# Stepwise redesign of a minibinder against a glucose-subfamily PTS IIA component

The target was the IIA component of a glucose-subfamily phosphotransferase system (PTS) from Aerococcaceae.

Target sequence: MFNLFKKKERKQEESQEQSQEVTLYAMCDGELLNIEEVDDRVFAQKMMGDGFAIKPSSNQVYSPVKGQVDSVFPTKHAIGLKADKLELLLHMGIDTVHLDGGPFEGAVKAHDDVDPQTLLSTVDFQALEEANKDNVMILVFTNGDEVLDHFELTASGRVSQGQEIGKVTFH

Starting binder sequence: MEKLYFLVIAFRKDGKPRARMVKNIKEEDFNRILKEQLEKGKKEGEEKISIYAVYGNEEIAERIVNFYESQ

The two are predicted to dock like this:
């Protein structure tokens, strides 16, 4: 009788948790960073939302989620994504809005469906280096404070594009 | 109407960082207004400018402005 009640409670908790999740994937090869490690105060202090970053070792940037493209910025340095209720911003490099789109070859348009095998952009790392720009790939949950119950990274260190690296859960 | 904002963080040698927001940017005006904000910083002697473009999330921009104004 007592063991039955414990089993029932665990089953309900697990079921509710799993029904409200979005899986996060590495958008490129590289070193996985906590958002606090980004060399930009606005991102590192989570002013744009919680999230993570990758110091990239590959220049093809894929979707970190199964979802949809919400927007492609005119300068192509950033892409807005949506997965269920979650709104995300993929920001490629730091202070790269100034480069007027030159380093970024976009592969998607607003309203495109995406998944972790969908190429979003190809980035010219040489152009970023010549412009003295950090090429870190940043992903933030722009409405996370509103919709997320929990965010966790389940990987650390070196990651490969398309590797599952974390999850978020909704209220 | 899609709301686009530039959040501009200006760093000065002899002062606290200041934040300003440019509201209601039309997509067709994006590059022109971006260049205007860069030129404004140069003319006003701002040592470093960080510019963040935000679609549809005025709350993020307001939070950042409030942070810098409370310094």
């Amino acid at each position: 009788m007592f063991n039955l009640f414990k089993k029932k409670e665990r089953k309900q908790e697990e079921s509710q948790e799993q029904s409200q999740e979005v899986t996060l994937y590495a958008m490129c090869d590289g070193e996985l960073l906590n958002i606090e490690e980004v060399d930009d105060r606005v991102f590192a202090q989570k002013m744009m939302g919680d999230g993570f970053a990758i110091k990239p070792s590959s220049n093809q940037v894929y979707s970190p989620v199964k979802g949809q493209v919400d927007s492609v910025f005119p300068t192509k340095h950033a892409i807005g994504l949506k997965a269920d209720k979650l709104e995300l911003l993929l920001h490629m490099g730091i202070d790269t809005v100034h480069l007027d789109g030159g380093p970024f070859e976009g592969a998607v348009k607003a309203h495109d469906d995406v998944d972790p095998q969908t190429l979003l952009s190809t980035v010219d790392f040489q152009a970023l280096e010549e412009a003295n720009k950090d090429n870190v790939m940043i992903l933030v949950f722009t409405n996370g404070d509103e919709v997320l119950d929990h965010f966790e990274l389940t990987a650390s260190g070196r990651v490969s594009q398309g590797q599952e690296i974390g999850k978020v859960t909704f209220h | 109407m899609e709301k686009l904002y530039f959040l501009v963080i200006a760093f000065r040698k002899d002062g606290k960082p200041r934040a300003r927001m440019v509201k209601n940017i039309k997509e067709e005006d994006f590059n022109r207004i971006l260049k205007e904000q860069l030129e404004k910083g140069k003319k006003e002697g701002e040592e470093k400018i960080s510019i963040y473009a935000v679609y549809g999330n005025e709350e993020i921009a307001e939070r950042i402005v409030n942070f810098y104004e409370s310094q």

All structures and binding effects described here were predicted by computation, and none was measured.

## 1. Leu38Ile

The Leu38Ile replacement in the binder's first helix was predicted to be neutral. Both side chains rested against target His98, suggesting that this contact tolerated either branching pattern. The starting design remained the template, meaning the best design so far and the basis for the next variant.

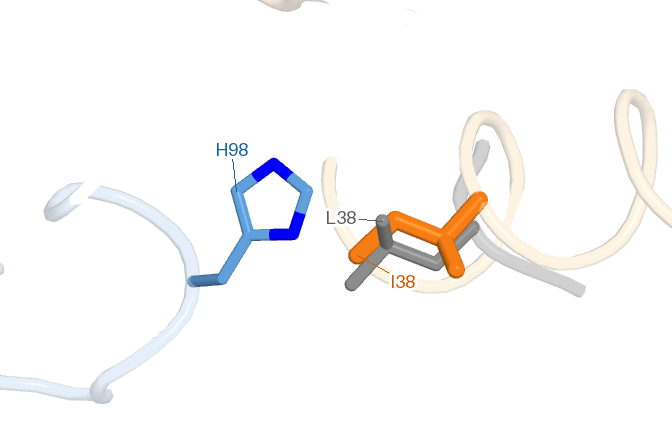
Leu38Ile beside target His98, with the old side chain in gray, the new one in orange and the target residue in blue. Dashes in these pictures mark polar contacts in a single prediction; a bond that most other predictions lack is treated as absent in the text.

## 2. Phe67His

Phe67His, in helix 2, was predicted to be harmless. Histidine lay against target Met47 as phenylalanine had, so a smaller, more polar ring apparently sufficed. It offered no advantage, and the template kept Phe67.

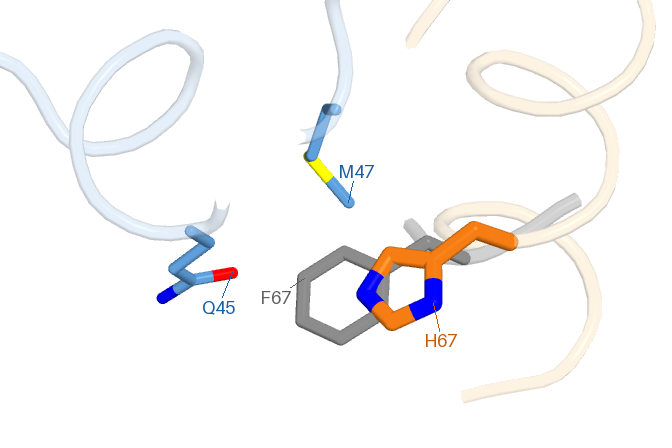
Phe67His with target Gln45 and Met47.

## 3. Phe30Asp

The calculation disfavored Phe30Asp, in helix 1. Phenylalanine had covered target Pro74, Thr75 and Val97, whereas the variant could not be placed reliably and was dropped. A short, charged side chain probably suited this largely nonpolar patch poorly.

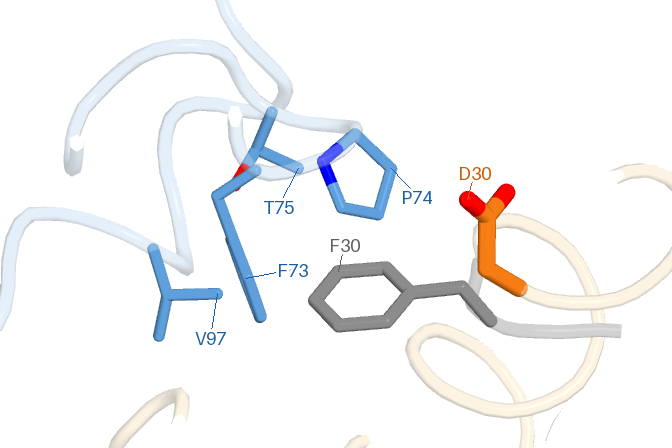
Phe30Asp with target Phe73, Pro74, Thr75 and Val97.

## 4. Phe30Met

With Phe30Met, predicted affinity was essentially unchanged. Methionine still touched target Pro74 and Thr75 but no longer Val97, while binder Glu27 gained contact with target Pro74. A flexible nonpolar chain seemed adequate in this setting, but the template stayed as it was.

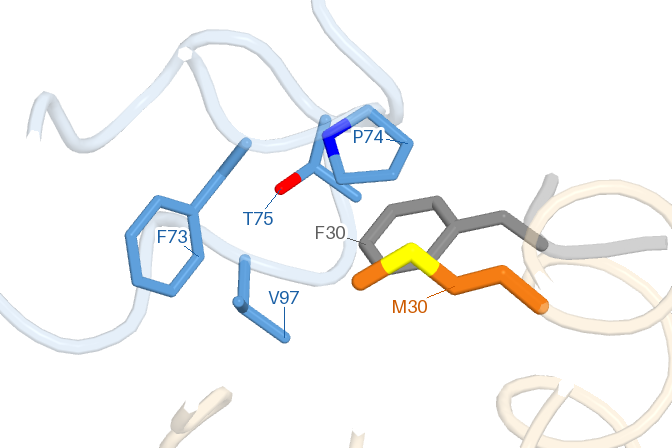
Phe30Met with target Phe73, Pro74, Thr75 and Val97.

## 5. Phe30Tyr

Phe30Tyr was predicted to be helpful. Tyrosine gave up target Val97 but stayed against target Pro74 and Thr75, adding a hydrogen bond to the threonine. Combining ring packing with a polar interaction plausibly explained the gain, and this variant became the template.

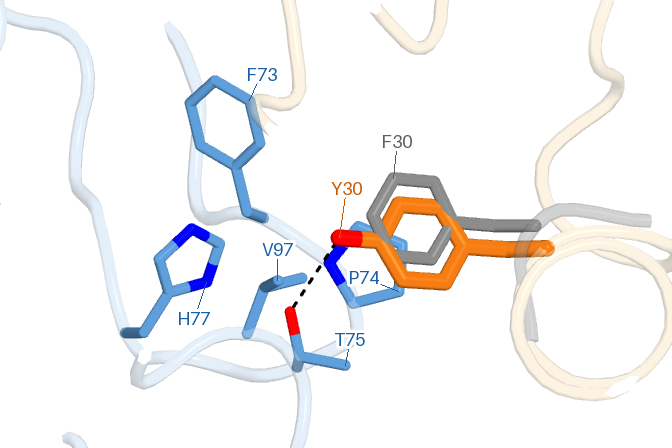
Phe30Tyr with target Phe73, Pro74, Thr75, His77 and Val97.

## 6. Gln71Ile

At the binder's C terminus, Gln71Ile was computed to be unfavorable. Glutamine had only grazed target Arg41, yet the variant had no dependable bound arrangement. A polar residue may suit this chain end better, although so faint a contact hardly explained the result. Gln71 was retained.

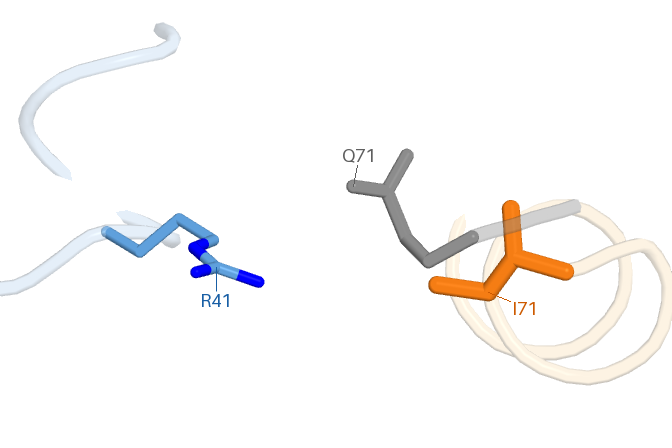
Gln71Ile with target Arg41.

## 7. Ile60Leu

Ile60Leu, in helix 2, gave a much higher predicted affinity. Local packing did not explain it: isoleucine had pressed against target Met48, while leucine merely brushed target Met47 and Met48.

Elsewhere, binder Phe6 reached target Val97, binder Phe11 met target Arg41, and binder Tyr30 exchanged its hydrogen bond to target Thr75 for one to the backbone of target Pro74. A like-charge approach between binder Glu2 and target Asp70 disappeared, as did a salt bridge between binder Lys48 and target Asp95. Leucine, which generally suits helices better than isoleucine, may have let the whole binder settle differently. The new template carried Tyr30 and Leu60.

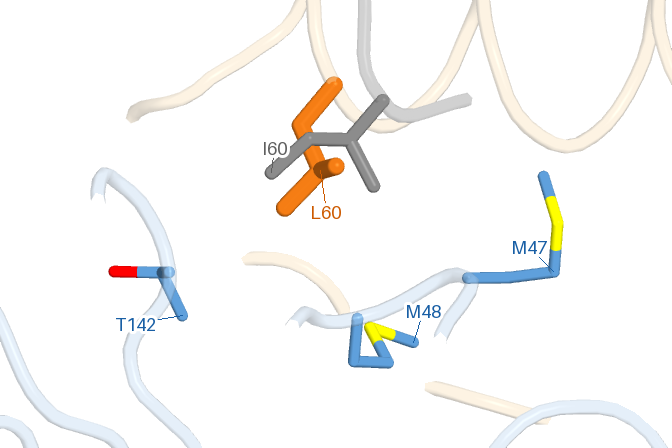
Ile60Leu with target Met47, Met48 and Thr142.

## 8. Phe11Asp + Tyr30Lys

Phe11Asp + Tyr30Lys was predicted to be strongly deleterious. In the template, Phe11 of strand 1 touched target Arg41 and Val42. Binder Tyr30 lay on target Pro74 and Thr75, with hydrogen bonds to target Asp100 and the Pro74 backbone. The variant yielded no trustworthy complex and was discarded. Trading rings for charges probably removed useful packing, but neither replacement could be blamed alone.

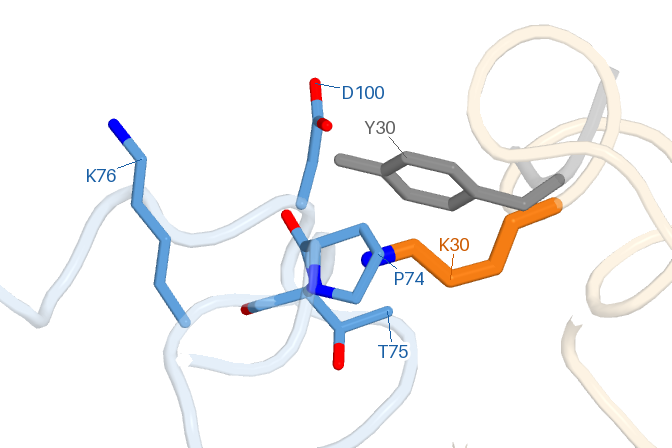
Tyr30Lys with target Pro74, Thr75, Lys76 and Asp100, the variant superimposed on the earlier design's pose.

## 9. Tyr52Phe

In strand 3, Tyr52Phe was strongly disfavored by the calculation. Tyrosine had donated a hydrogen bond to target Asp40 and nestled among target Asp40, Val42, Phe43 and Met48. Phenylalanine kept only the Val42 contact. Other interactions shifted too: binder Ile51 gained target Val97 and His98, while binder Tyr30 lost its bond to target Pro74. The missing hydroxyl had probably anchored the ring to the carboxylate, and Tyr52 was kept.

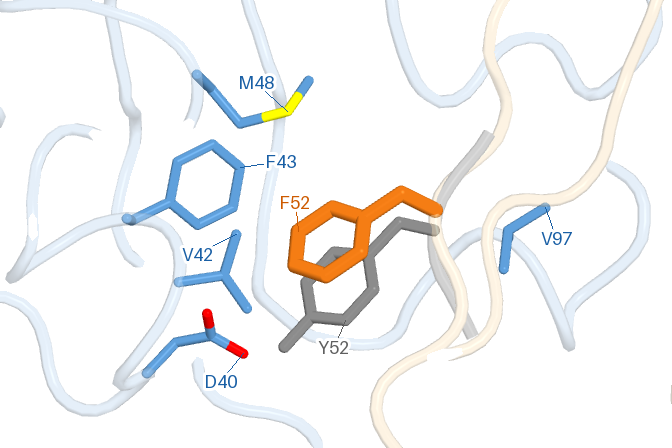
Tyr52Phe with target Asp40, Val42, Phe43, Met48 and Val97.

## 10. Tyr30Phe + Ser50Asn

Together, Tyr30Phe + Ser50Asn were predicted to be beneficial. The restored phenylalanine still covered target Pro74 and Thr75, without tyrosine's hydrogen bonds. In strand 3, serine had scarcely reached target Asp95, whereas the longer asparagine leaned on it and hydrogen-bonded to target Asp40.

Binder Lys3 also gained salt bridges to target Asp70 and Glu87, and binder Tyr5 met target Phe73, although contacts made by binder Phe6, Phe11 and Glu27 were lost. The asparagine's bond was a plausible contributor, but the replacements were not tested separately. Both entered the template alongside Leu60.

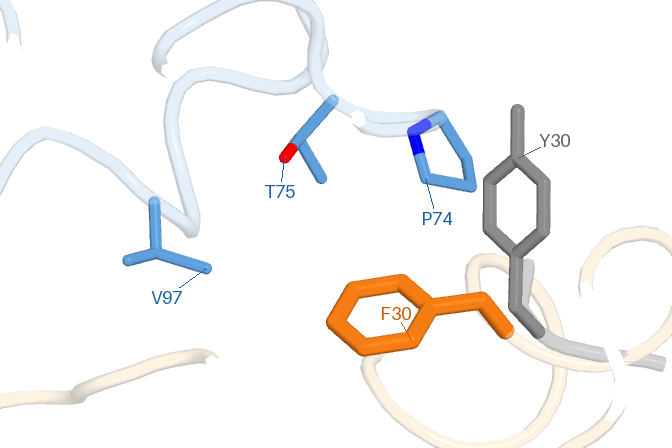
Tyr30Phe with target Pro74, Thr75 and Val97, the old binder superimposed on the new pose.

## 11. Asn31Phe + Lys48Arg

For Asn31Phe + Lys48Arg, predicted affinity was much lower. Asn31 of helix 1 had touched target Pro74, and Lys48 of strand 3 had formed a salt bridge with target Asp95 while lying near the like charge of target Lys133. The variant's placement was uncertain, and it was set aside. Added bulk at either site could have been responsible.

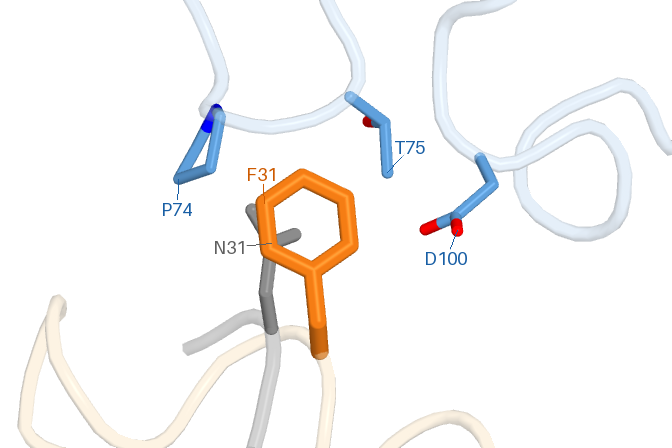
Asn31Phe with target Pro74, Thr75 and Asp100.

## 12. Phe30Met

On the current template, Phe30Met was computed to be highly unfavorable. Methionine preserved the contacts with target Pro74 and Thr75, so local packing offered no explanation. Farther away, binder Lys3 lost its salt bridges and binder Tyr5 left target Phe73, although binder Tyr52 gained packing. Because the same replacement had been predicted neutral in variant 4, the rigid ring may have mattered specifically for this template's arrangement. Phe30 stayed.

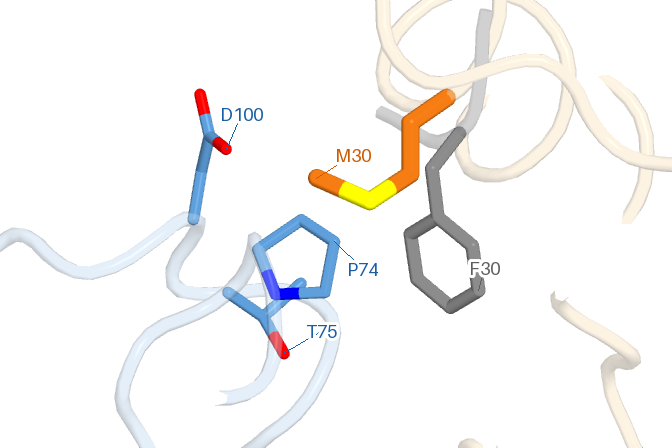
Phe30Met with target Pro74, Thr75 and Asp100, the old binder superimposed on the new pose.

## 13. Tyr55Phe

Tyr55Phe, in strand 3, was predicted to be neutral. Either ring lay across target Asp70, Ser71 and Phe73. Unlike the hydroxyl of binder Tyr52, this one had made no hydrogen bond to the target, which probably made it dispensable. The template was unchanged.

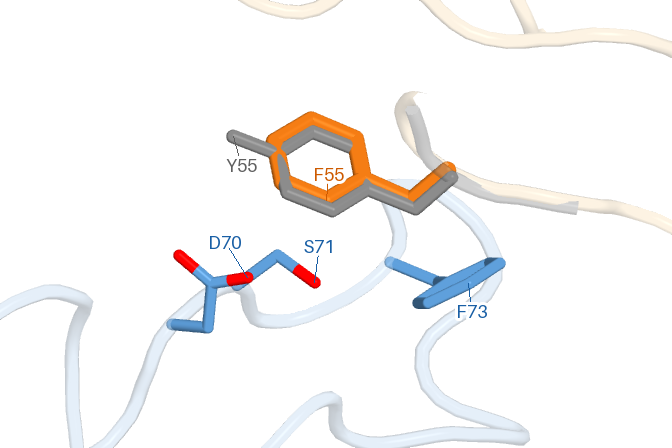
Tyr55Phe with target Asp70, Ser71 and Phe73.

## 14. Tyr5Phe + Asn50Ala

Tyr5Phe + Asn50Ala was predicted to be very harmful. Tyr5 of strand 1 had rested on target Phe73 and Pro74, and binder Asn50 had engaged target Asp40 and Asp95. Neither new residue held a consistent contact, and the binder shifted, losing its Lys3 salt bridges. The hydroxyl, the amide or both may have helped set its orientation. The variant was rejected.

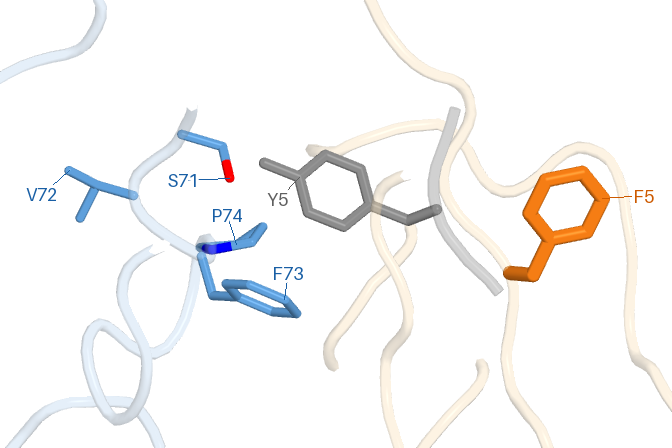
Tyr5Phe with target Ser71, Val72, Phe73 and Pro74.

## 15. Ala53Asn

Ala53Asn, in strand 3, led to a far lower predicted affinity. The alanine methyl group had sat against target Phe73, and with asparagine no convincing binding mode emerged. A larger, polar group probably fitted poorly against that ring, so the template retained alanine.

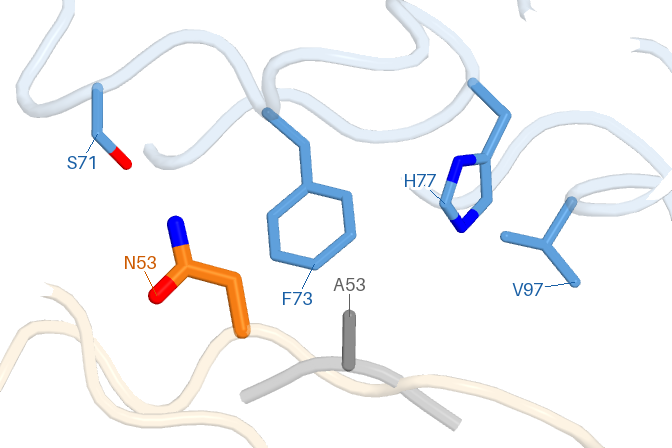
Ala53Asn with target Ser71, Phe73, His77 and Val97.

## 16. Ile51Trp

Ile51Trp, on the same strand, was disfavored by the calculation. Isoleucine had contacted target Val97 and His98 while making a backbone hydrogen bond to target Asp95. Tryptophan spread over target Thr75, His77, Thr96 and Val97, but the backbone bond and the binder's Lys3 salt bridges disappeared. The bulky indole may have pushed the strand out of position, and it was not adopted.

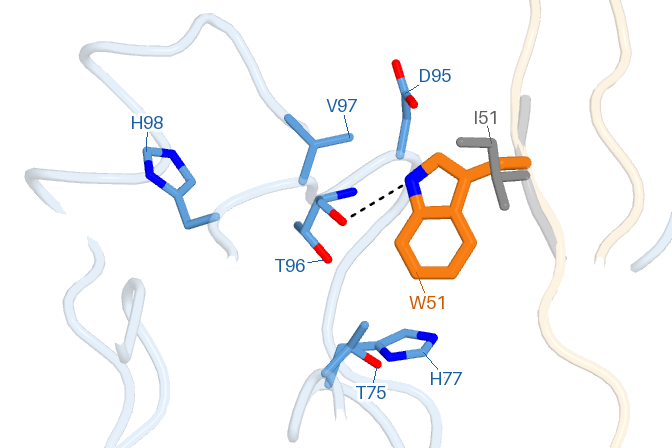
Ile51Trp with target Thr75, His77, Asp95, Thr96, Val97 and His98.

## 17. Leu34Asp + Val54Ile

The pair Leu34Asp + Val54Ile was predicted to be markedly deleterious. In helix 1, aspartate traded leucine's packing against target Val97 for a hydrogen bond to target His98. In strand 3, isoleucine settled on target Met48, where valine had only skimmed target Met48 and Phe73. The binder's Lys3 salt bridges were again lost. Placing a charge at a nonpolar contact was a plausible cause, though not an isolated one. Neither replacement was kept.

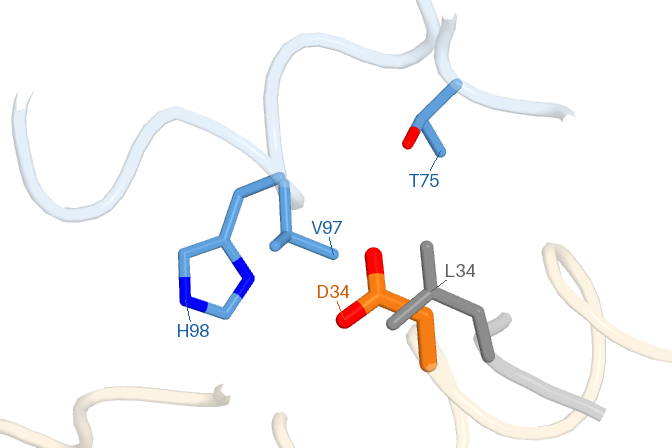
Leu34Asp with target Thr75, Val97 and His98.

## 18. Tyr68Ile

Tyr68Ile, in helix 2, was computed to be strongly unfavorable. Tyrosine had reached target Val42, whereas isoleucine touched target Met47 instead. Salt bridges from binder Lys3 to target Glu87 and from binder Lys48 to target Asp95 also vanished, suggesting that the shorter, branched side chain altered how the binder sat. Tyr68 was retained.

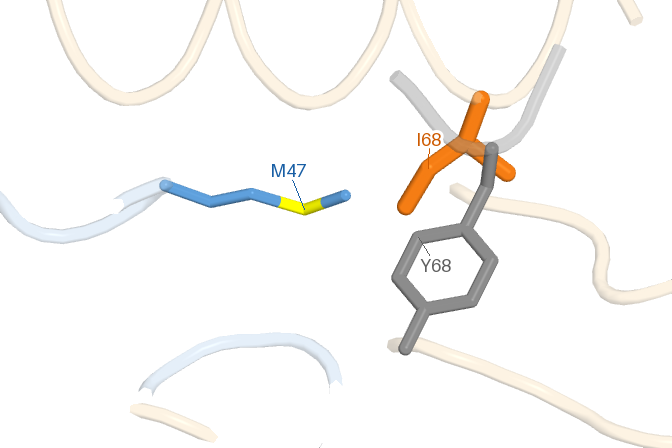
Tyr68Ile with target Met47, the old binder superimposed on the new pose.

## The resulting design

Variant 10 was the best overall, with a predicted affinity far higher than that of the starting design. It differed from the start only by Ser50Asn + Ile60Leu, because position 30 had returned to phenylalanine, and its interface was modelled with confidence.

Final binder sequence: MEKLYFLVIAFRKDGKPRARMVKNIKEEDFNRILKEQLEKGKKEGEEKINIYAVYGNEELAERIVNFYESQ

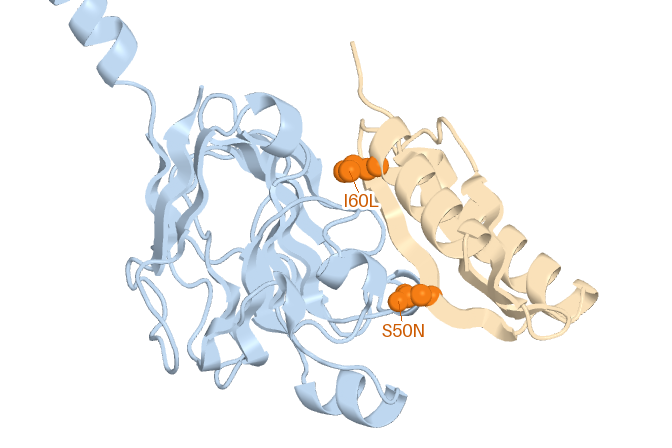
The final complex, with the target in pale blue, the binder in pale orange and the side chains that differ from the start as orange spheres.

## What this target wants from a binder

The predictions favored a closely fitted strand 3. Binder Asn50 and Tyr52 offered hydrogen bonds to target Asp40, a medium-sized aliphatic residue at 51 met target Val97 and His98, and a small residue at 53 faced target Phe73. Either tyrosine or phenylalanine served at 55.

In helix 1, they favored an aromatic ring at 30 over target Pro74 and Thr75, accompanied by nonpolar Leu34 on target Val97. In helix 2, beside target Val42, Met47 and Met48, they preferred leucine at 60 and tyrosine at 68, followed by a polar Gln71. Binder positions 38 and 67 tolerated the similarly shaped residues tried. The salt bridges from binder Lys3 to target Asp70 and Glu87 were lost in several disfavored variants, although Lys3 itself was never replaced.

The calculations argued against charge at binder position 30, extra bulk at 51, a larger polar group at 53, and removal of the Tyr52 hydroxyl. They also cautioned against assuming that a replacement tolerated on one template, such as methionine at 30, would remain harmless on another.